# Redesigning a minibinder for a DUF86 protein

The target is a DUF86 domain-containing protein from Bacillota.

Target sequence: MVDKEVVQHKIGIIEDNLAKLETLAELTPENFLDKFYYIESAKHLLQVSIEAMLDIAHHIIARERFRTPKTYAEAFLILTEQEILPQKKGLAFLQMAKFRNRVVHLYHDVDDKEVYLILKMNLDDFREFVRAVVKTFL

Starting minibinder: QTRAEKFQRLIKRLKRLVEKYAKKNGDEEAAEELEMAVEVLAFRVEKVQSEDATEEDEEDAIEFAEYIIQYLEDELDQ

Backbone model:
């Protein structure tokens, strides 16, 4: 049985960080890319928020006894298989998980423009994840 | 198709979708932001062509391209 207090706590982290990410998303591309502290703040807030979503997903998978993920990121795929997350969002969540892996491993593959694209294109995906979890488990 | 030909086709398709989106919305700023997606894809394609490229690099580039194309197609249908 899913531990609602654990899930609610991590949702709070996501929602708090999302408010900050929305402020960064209001910047023009020129202003965002001109300041390292905007870029690094966005990378950190995205990393922590994606990790919170993955932690929630792994918690659900364990408590519902779904198939065991082979990788940390596979948790999102399992939730789409179970129809907890919408199938049409599978690629978006995959991209976010892969982005987090790049940020964590300090790969040269993290393009600052990609960080800005996520701010403009993907913040509602965090909201959709939270909505899906609340609807199904809370 | 060669790997390079596949990626050039994806980049070309993405450019066409960005142009369609810009025309439909008449929003020059949104079009500039979406042109950044073309630049990000080009960056990942350069990684795929590098000496230390992995199969994961190729998968990442394809999946990014498919994601952005799907995003734009969904936006154009609205």
């Amino acid at each position: 049985m899913v531990d609602k207090e654990v899930v609610q706590h991590k949702i709070g982290i996501i929602e708090d960080n999302l408010a900050k990410l929305e402020t960064l998303a209001e910047l023009t591309p020129e202003n965002f890319l001109d300041k390292f502290y905007y870029i690094e703040s966005a990378k950190h807030l995205l990393q922590v928020s994606i990790e919170a979503m993955l932690d929630i997903a792994h918690h659900i998978i364990a408590r519902e006894r779904f198939r065991t993920p082979k990788t940390y990121a596979e948790a999102f795929l399992i939730l789409t298989e179970q129809e907890i997350l919408p199938q049409k969002k599978g690629l978006a969540f995959l991209q976010m998980a892969k982005f987090r892996n790049r940020v964590v491993h300090l790969y040269h593959d993290v393009d600052d423009k990609e960080v800005y694209l996520i701010l403009k294109m993907n913040l509602d995906d965090f909201r959709e994840f939270v909505r899906a979890v609340v609807k199904t488990f809370l | 198709q060669t790997r390079a030909e596949k990626f050039q086709r994806l980049i070309k398709r993405l450019k066409r979708l960005v142009e369609k989106y810009a025309k439909k919305n008449g929003d020059e700023e949104a079009a500039e932001e979406l042109e950044m997606a073309v630049e990000v894809l080009a960056f990942r394609v350069e990684k795929v062509q590098s000496e230390d490229a992995t199969e994961e690099d190729e998968e990442d580039a394809i999946e990014f391209a498919e994601y952005i194309i799907q995003y734009l197609e969904d936006e154009l249908d609205q």

All structures and binding effects described here come from computer predictions of the complex, not from measurements.

Round 1. With E33L and E63D, the binder is predicted to bind more tightly, and this design becomes the template. On binder helix 2, leucine gives up glutamate's hydrogen bond to target Y116 but still lies against Y116 and K120 and adds L117, a largely nonpolar patch that plausibly suits it. On helix 3, the shorter D63 keeps the salt bridge to target K98 while gaining contact with L94 and a backbone hydrogen bond with Q95. Binder Q70 also meets target L91. Either substitution could be responsible.

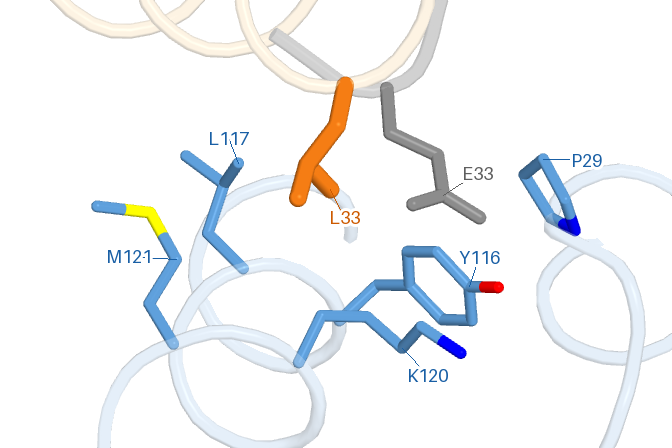
E33L near target Y116, L117 and K120, with the old side chain in gray, the new one in orange and target residues in blue. The close-ups each come from a single predicted structure, whose polar contacts are dashed; the text counts only contacts that most of the models share.

Round 2. The calculation favors F43K together with Y67F, and both are carried forward. F43 rested against target D111, and lysine turns that contact into a salt bridge, a more natural partnership for an acid. On helix 3, removing the hydroxyl of Y67 costs a hydrogen bond to target N122, but the ring stays against L91, A92 and Q95 and now touches M121. Binder M36 also picks up target P29.

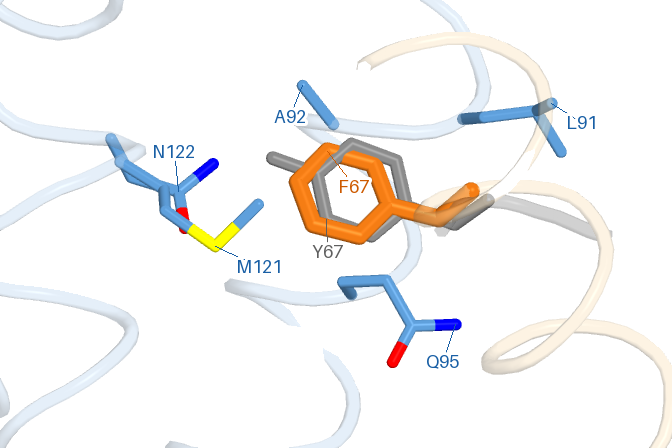
Y67F among target L91, A92, Q95, M121 and N122.

Round 3. A37V and D60P make binding far less likely, by the model, so the template stays. No reliable complex emerges, and we can only reason from the old contacts. A37 sat against target L117, where a branched valine may be too bulky. D60 formed a salt bridge with target K98, which proline cannot do, and proline may also distort helix 3.

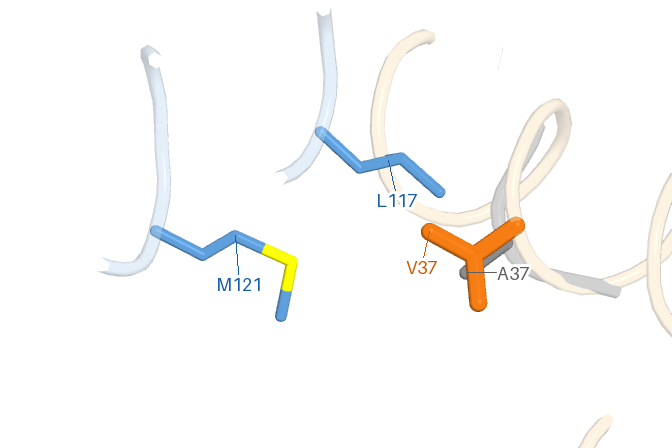
A37V beside target L117 and M121, with the variant laid onto the earlier design's pose.

Round 4. The pair D60E and Y71V is strongly disfavored by the calculation and is dropped. The longer acid at binder position 60 switches its salt bridge from target K98 to R102. V71 still touches target M121, as tyrosine did, but binder F67 and I68 lose M121, and V40 loses target L117. This thinning of nonpolar contact may be the cost, though it cannot be assigned to one substitution.

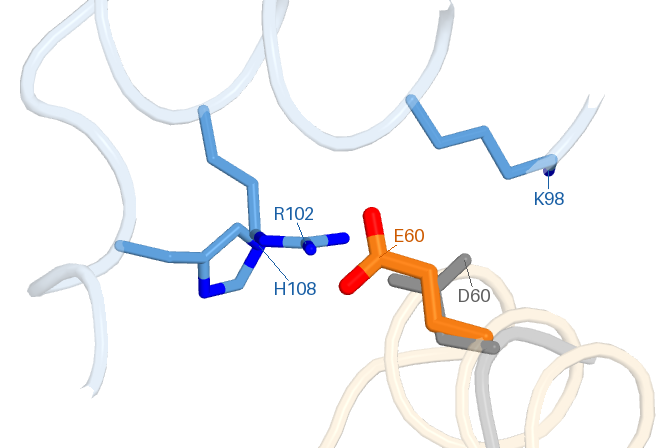
D60E with target K98, R102 and H108.

Round 5. Combining E29M, D63G and F67M gives a design predicted to bind far more weakly, and the template is kept. The model cannot place this binder with any certainty. The substitutions remove E29's salt bridge to target K120, D63's salt bridge to K98, and the ring that lay across L91, A92, Q95 and M121. Glycine also tends to loosen a helix, so there are several possible causes.

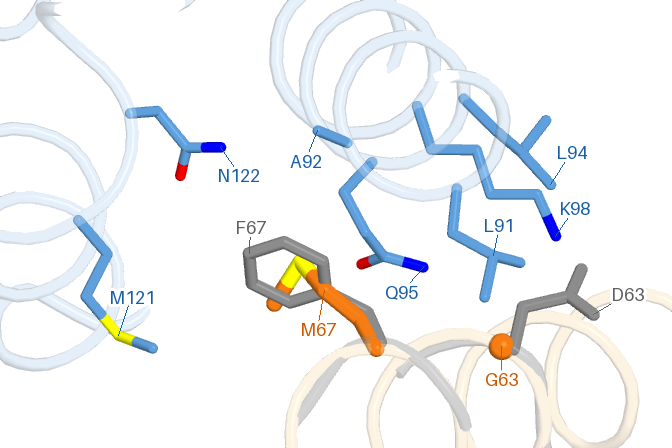
F67M and D63G near target L91, Q95, K98 and M121, with the variant superimposed on the earlier design's pose.

Round 6. E59W with F64N is much less likely to bind, by the model, and neither is retained. No trustworthy arrangement of the chains is found. Binder E59 only grazed target K98, while F64 lay against Q95. A small polar asparagine may fail to fill the ring's space on helix 3, or the large tryptophan may be hard to accommodate.

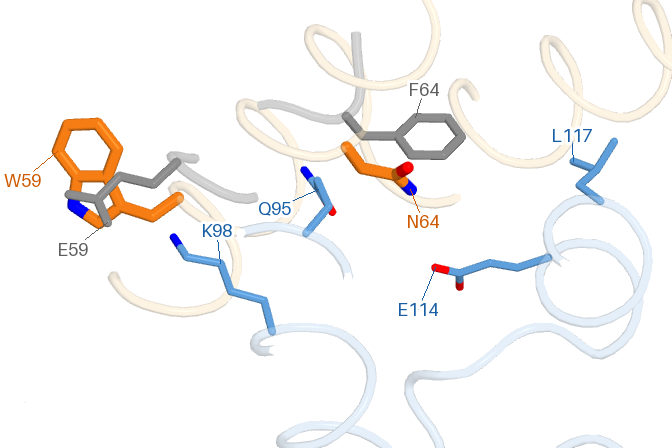
F64N and E59W near target Q95, K98, E114 and L117.

Round 7. E29K and F67Y leave predicted binding about the same, and the template stands. Reversing the charge at binder position 29 removes the salt bridge to target K120, and binder K43 loses its bridge to D111. Tyrosine keeps the ring's contacts with target L91, A92, Q95 and M121 and restores the hydrogen bond to N122. Gains and losses may cancel, or these polar contacts may each matter little.

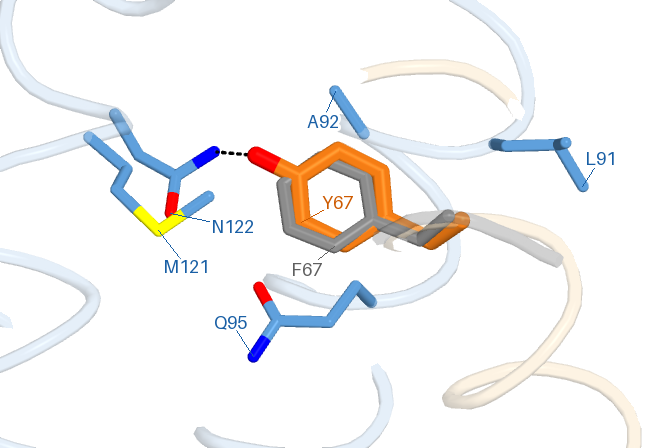
F67Y among target L91, A92, Q95, M121 and N122.

Round 8. The calculation disfavors M36I with Y71K, so the template is unchanged. I36 keeps target P29, K113 and L117 but misses Y116, which the longer methionine reached. K71 still touches target M121 and adds a hydrogen bond to its backbone and a salt bridge to D125, though it sits near the like charge of K89. Binder F64 shifts from target Q95 to L117, and F67 from M121 to N122. Losing Y116 is one possible explanation among these changes.

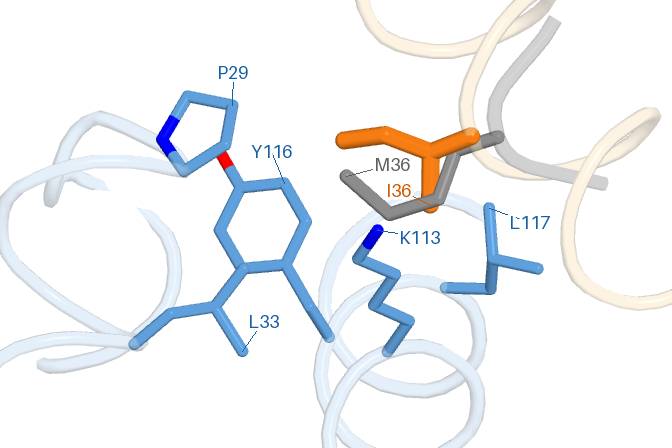
M36I with target P29, K113, Y116 and L117.

Round 9. Predicted binding is far weaker with M36D and A37W, and both are discarded. D36 forms a salt bridge with target K113 but gives up P29 and Y116. W37 extends from target L117 to M121, and binder L34 also meets M121. Meanwhile binder V40 loses target K113 and L117, and F67 loses M121. The tryptophan may be pushing its neighbors away, and an acid may suit the Y116 patch poorly.

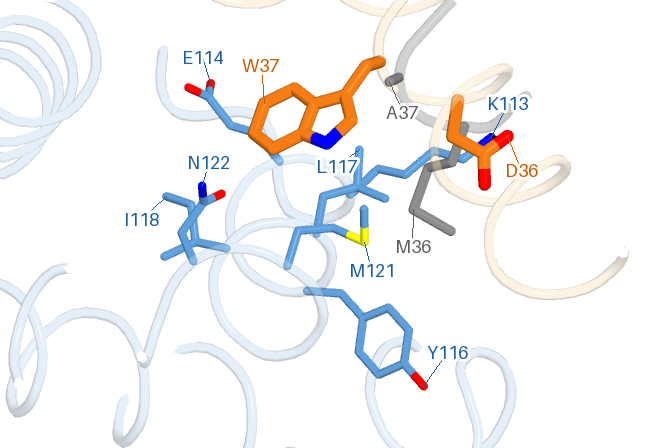
M36D and A37W near target K113, Y116, L117 and M121.

Round 10. M36I, this time with F67H, is heavily disfavored by the calculation and is not adopted. There is no dependable complex to inspect. In the template, M36 spans target P29, K113, Y116 and L117, while F67 covers L91, A92, Q95 and M121. Histidine is smaller and more polar than phenylalanine and may cover that surface less well, but isoleucine could share the blame.

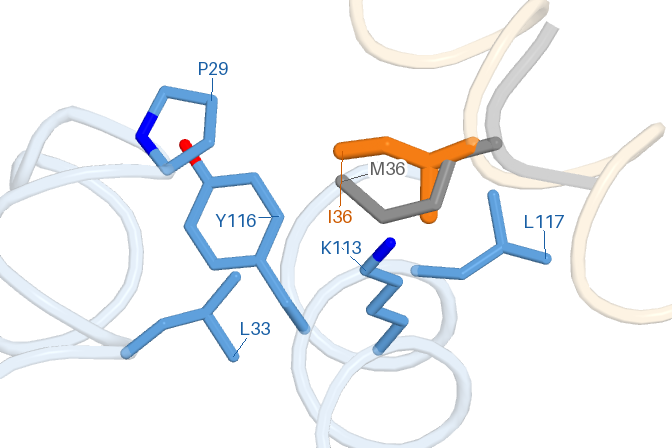
M36I shown against target P29, K113, Y116 and L117.

Round 11. By the model, F67Y plus Y71Q is far less likely to bind, and the template remains. Y67 hydrogen-bonds to target N122 but loses M121, while Q71 keeps its own M121 contact. Binder I68 also loses M121, V40 loses target L117, and M36 loses P29. Because F67Y was tolerated in round 7, suspicion falls on glutamine or the combination. Much as in round 4, replacing Y71 with a smaller neutral residue accompanies a loss of nonpolar contact.

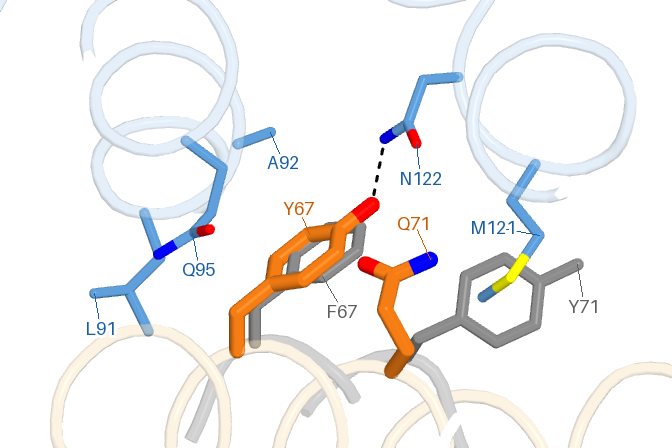
F67Y and Y71Q near target L91, Q95, M121 and N122.

Round 12. A design carrying E29I and E39D is predicted to bind much more weakly and is set aside. I29 has no lasting contact with the target, so the K120 salt bridge goes, although round 7 lost it without a net penalty. D39 keeps the bridge to target K113, and binder M36 loses L117. The shorter acid might shift helix 2, but the contacts do not explain so large a drop.

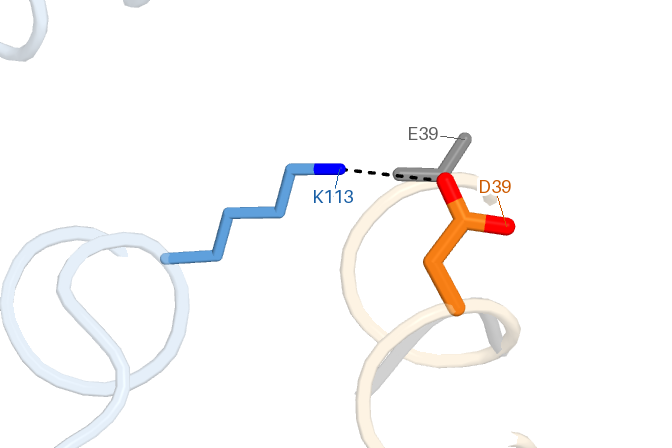
E39D beside target K113.

Round 13. V40L, I68Q and Y71K are together predicted to tighten binding, giving a new template. The longer residue at position 40 trades target K113 and L117 for D111 and E114. Q68 leaves target M121 and only brushes L117. K71 again hydrogen-bonds to the backbone of target M121 and pairs with D125, despite nearby K89, while binder F67 gains N122. Binder E29 loses its salt bridge, and M36 loses target P29 and L117. The new contacts may outweigh these losses, but Y71K also appeared in the disfavored round 8, so its value is uncertain.

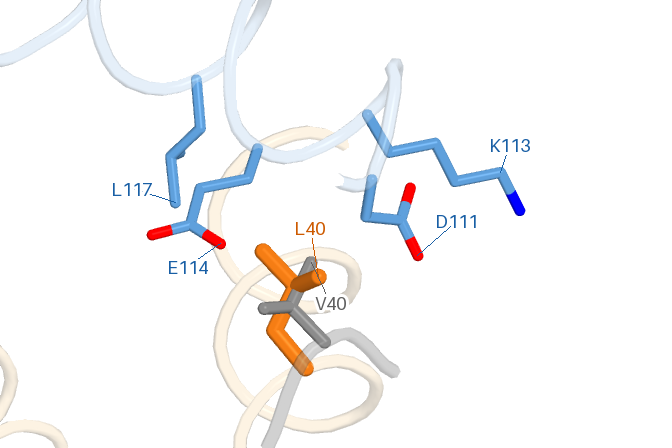
V40L with target D111, K113, E114 and L117.

Round 14. The trio E39Q, D60E and F64I is sharply disfavored by the calculation, and the template holds. The model settles on no convincing complex. Neutral glutamine cannot keep E39's salt bridge to target K113. Binder D60 had only marginal contact with target K98, as did F64 with Q95 and E114. The missing charge may matter, or F64 may help support the binder's own fold.

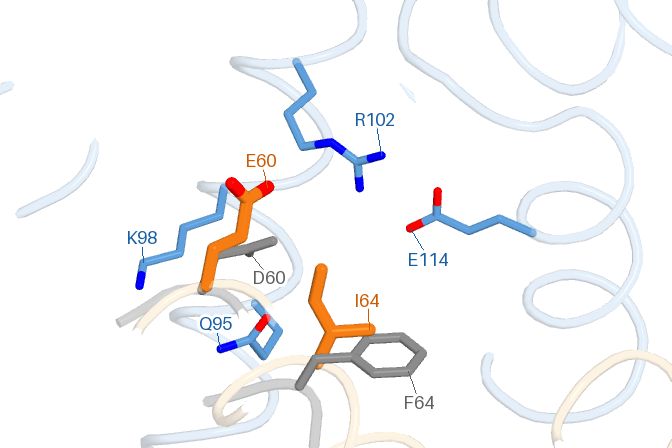
F64I and D60E near target Q95, K98, R102 and E114.

Round 15. With M36I, A61V and F67V, binding becomes much less likely, by the model, and none is kept. The binder's placement is too uncertain to read. M36 had touched target K113 and Y116, F67 had covered L91, A92, Q95 and N122, and A61 had no regular target partner. Valine probably cannot match the ring's reach, and all three new residues branch close to the backbone, which helices tend to tolerate less well.

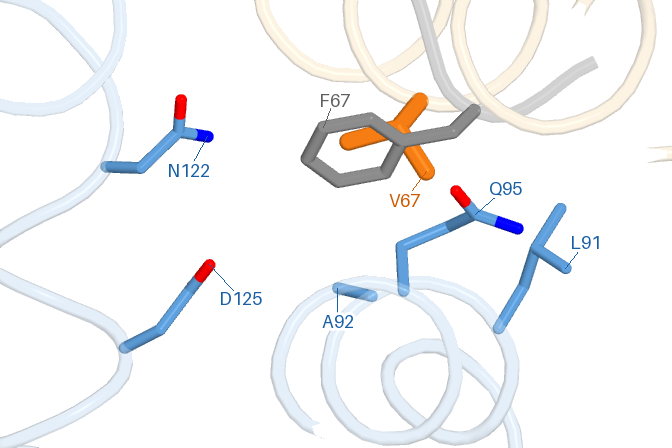
F67V near target L91, A92, Q95 and N122.

Round 16. L33A and R44G are predicted to weaken binding greatly, leaving the template in place. No credible complex is produced. Binder L33 had lain across target Y116, L117, K120 and M121, much of which alanine is probably too short to reach. Glycine relieves R44's closeness to the positive target R102, but it also removes the salt bridge to E114 and may destabilize helix 2.

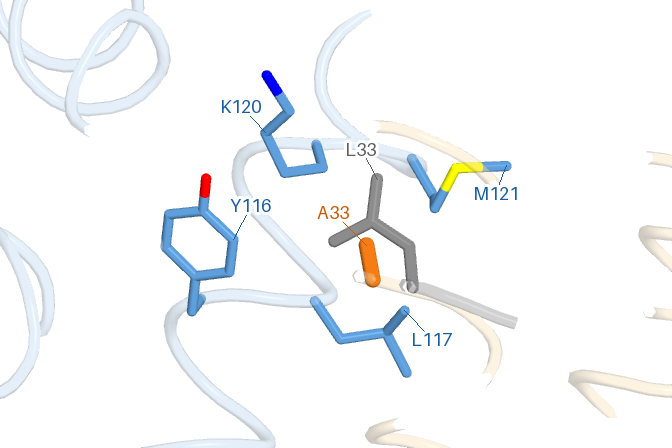
L33A facing target Y116, L117, K120 and M121.

Round 17. The calculation strongly disfavors M36Y with F64K, and neither goes forward. This variant also lacks a well-defined bound position. A rigid tyrosine may not fit where flexible M36 met target K113 and Y116. F64 only skimmed target Q95 and E114, so any harm from lysine might come from disturbing the binder's own packing or from putting a positive charge on the helix that faces target K98.

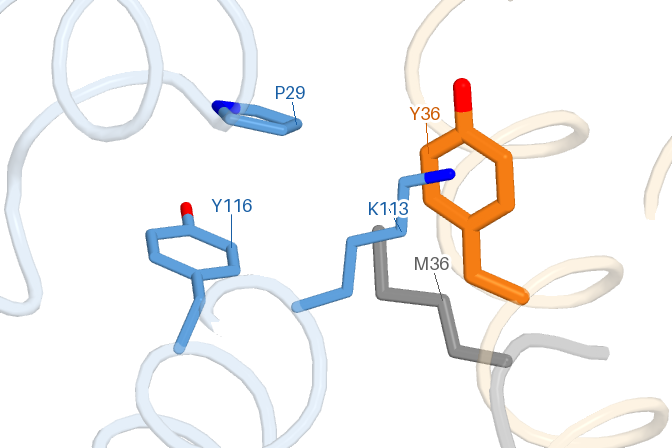
M36Y near target P29, K113 and Y116.

Round 18. A30H with A42E is more likely to bind, by the model, and becomes the template. Neither alanine, both on helix 2, had a consistent target contact. H30 now reaches target M121, while E42 still has no partner on the target, and binder K71 loses its hydrogen bond to the M121 backbone. Extra coverage of M121 is the visible candidate for the gain, though an indirect effect of E42 cannot be excluded.

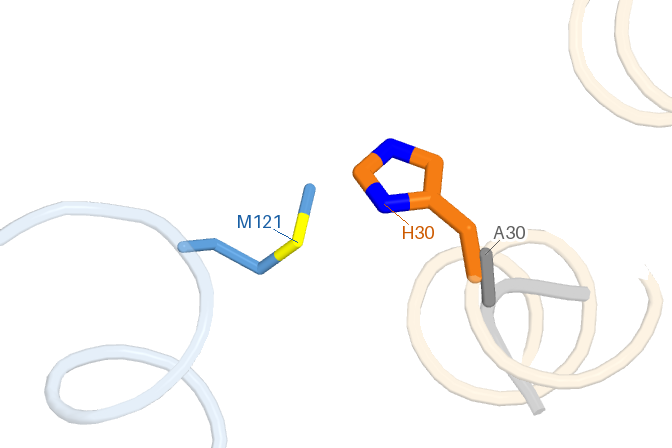
A30H beside target M121.

Round 19. L40I and E59R give weaker predicted binding, so the template is retained. I40 keeps target E114 but loses D111, which valine at this position did not contact either. Leucine's shape may simply reach that loop better. At position 59, arginine loses glutamate's faint contact with target K98, and repulsion between the two positive charges could also contribute.

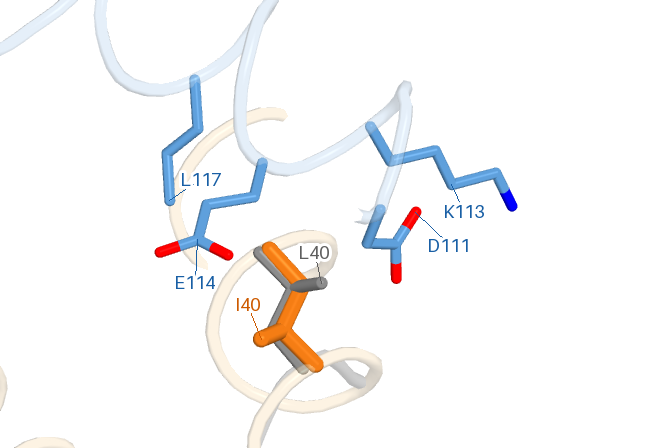
L40I with target D111, K113, E114 and L117.

The best design overall is the one from round 18. It carries A30H, E33L, V40L, A42E, F43K, E63D, Y67F, I68Q and Y71K, has a confidently modelled interface, and is predicted to bind far more tightly than the starting minibinder.

Final sequence: QTRAEKFQRLIKRLKRLVEKYAKKNGDEEHAELLEMAVELLEKRVEKVQSEDATEEDEEDAIDFAEFQIQKLEDELDQ

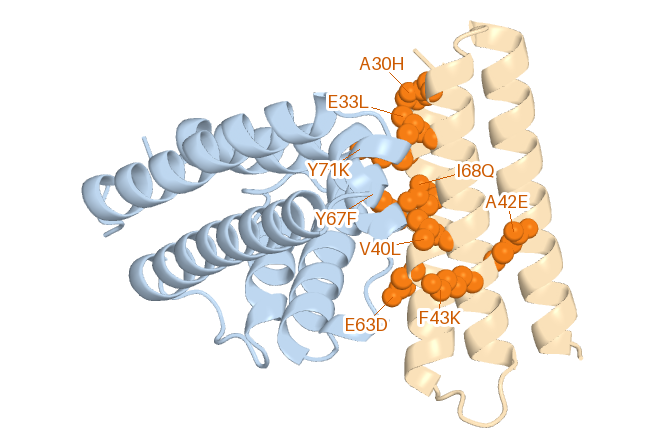
The whole final complex, with the target in pale blue, the binder in pale orange and side chains that differ from the start as orange spheres.

So what does this target want? Every substitution was tested alongside others, so the evidence for any single position is indirect. On binder helix 2, the predictions favor covering target Y116, K120 and M121 with mostly nonpolar side chains: leucine at 33, supported by H30, L34 and a flexible methionine at 36. Further along, they favor leucine at 40 against target D111 and E114, surrounded by complementary charges. Binder E39 pairs with target K113, K43 with D111, and R44 with E114.

On helix 3, the predictions favor an aromatic ring at 67 across target L91, A92, Q95 and N122. Phenylalanine is the final choice, and tyrosine was tolerated in one combination. A short acid at 63 pairs with target K98, Q70 rests on L91, and lysine at 71 can pair with D125.

The calculation disfavors every tested design that replaces M36 or F64, enlarges A37, or puts methionine, histidine or valine at 67. The same holds for those that change E39, E59 or D60, shrink L33, put valine or glutamine at 71, or introduce glycine or proline into these helices. A new salt bridge does not guarantee better predicted binding, and the favored designs combine matched charges with side chains that keep the target's nonpolar patches covered.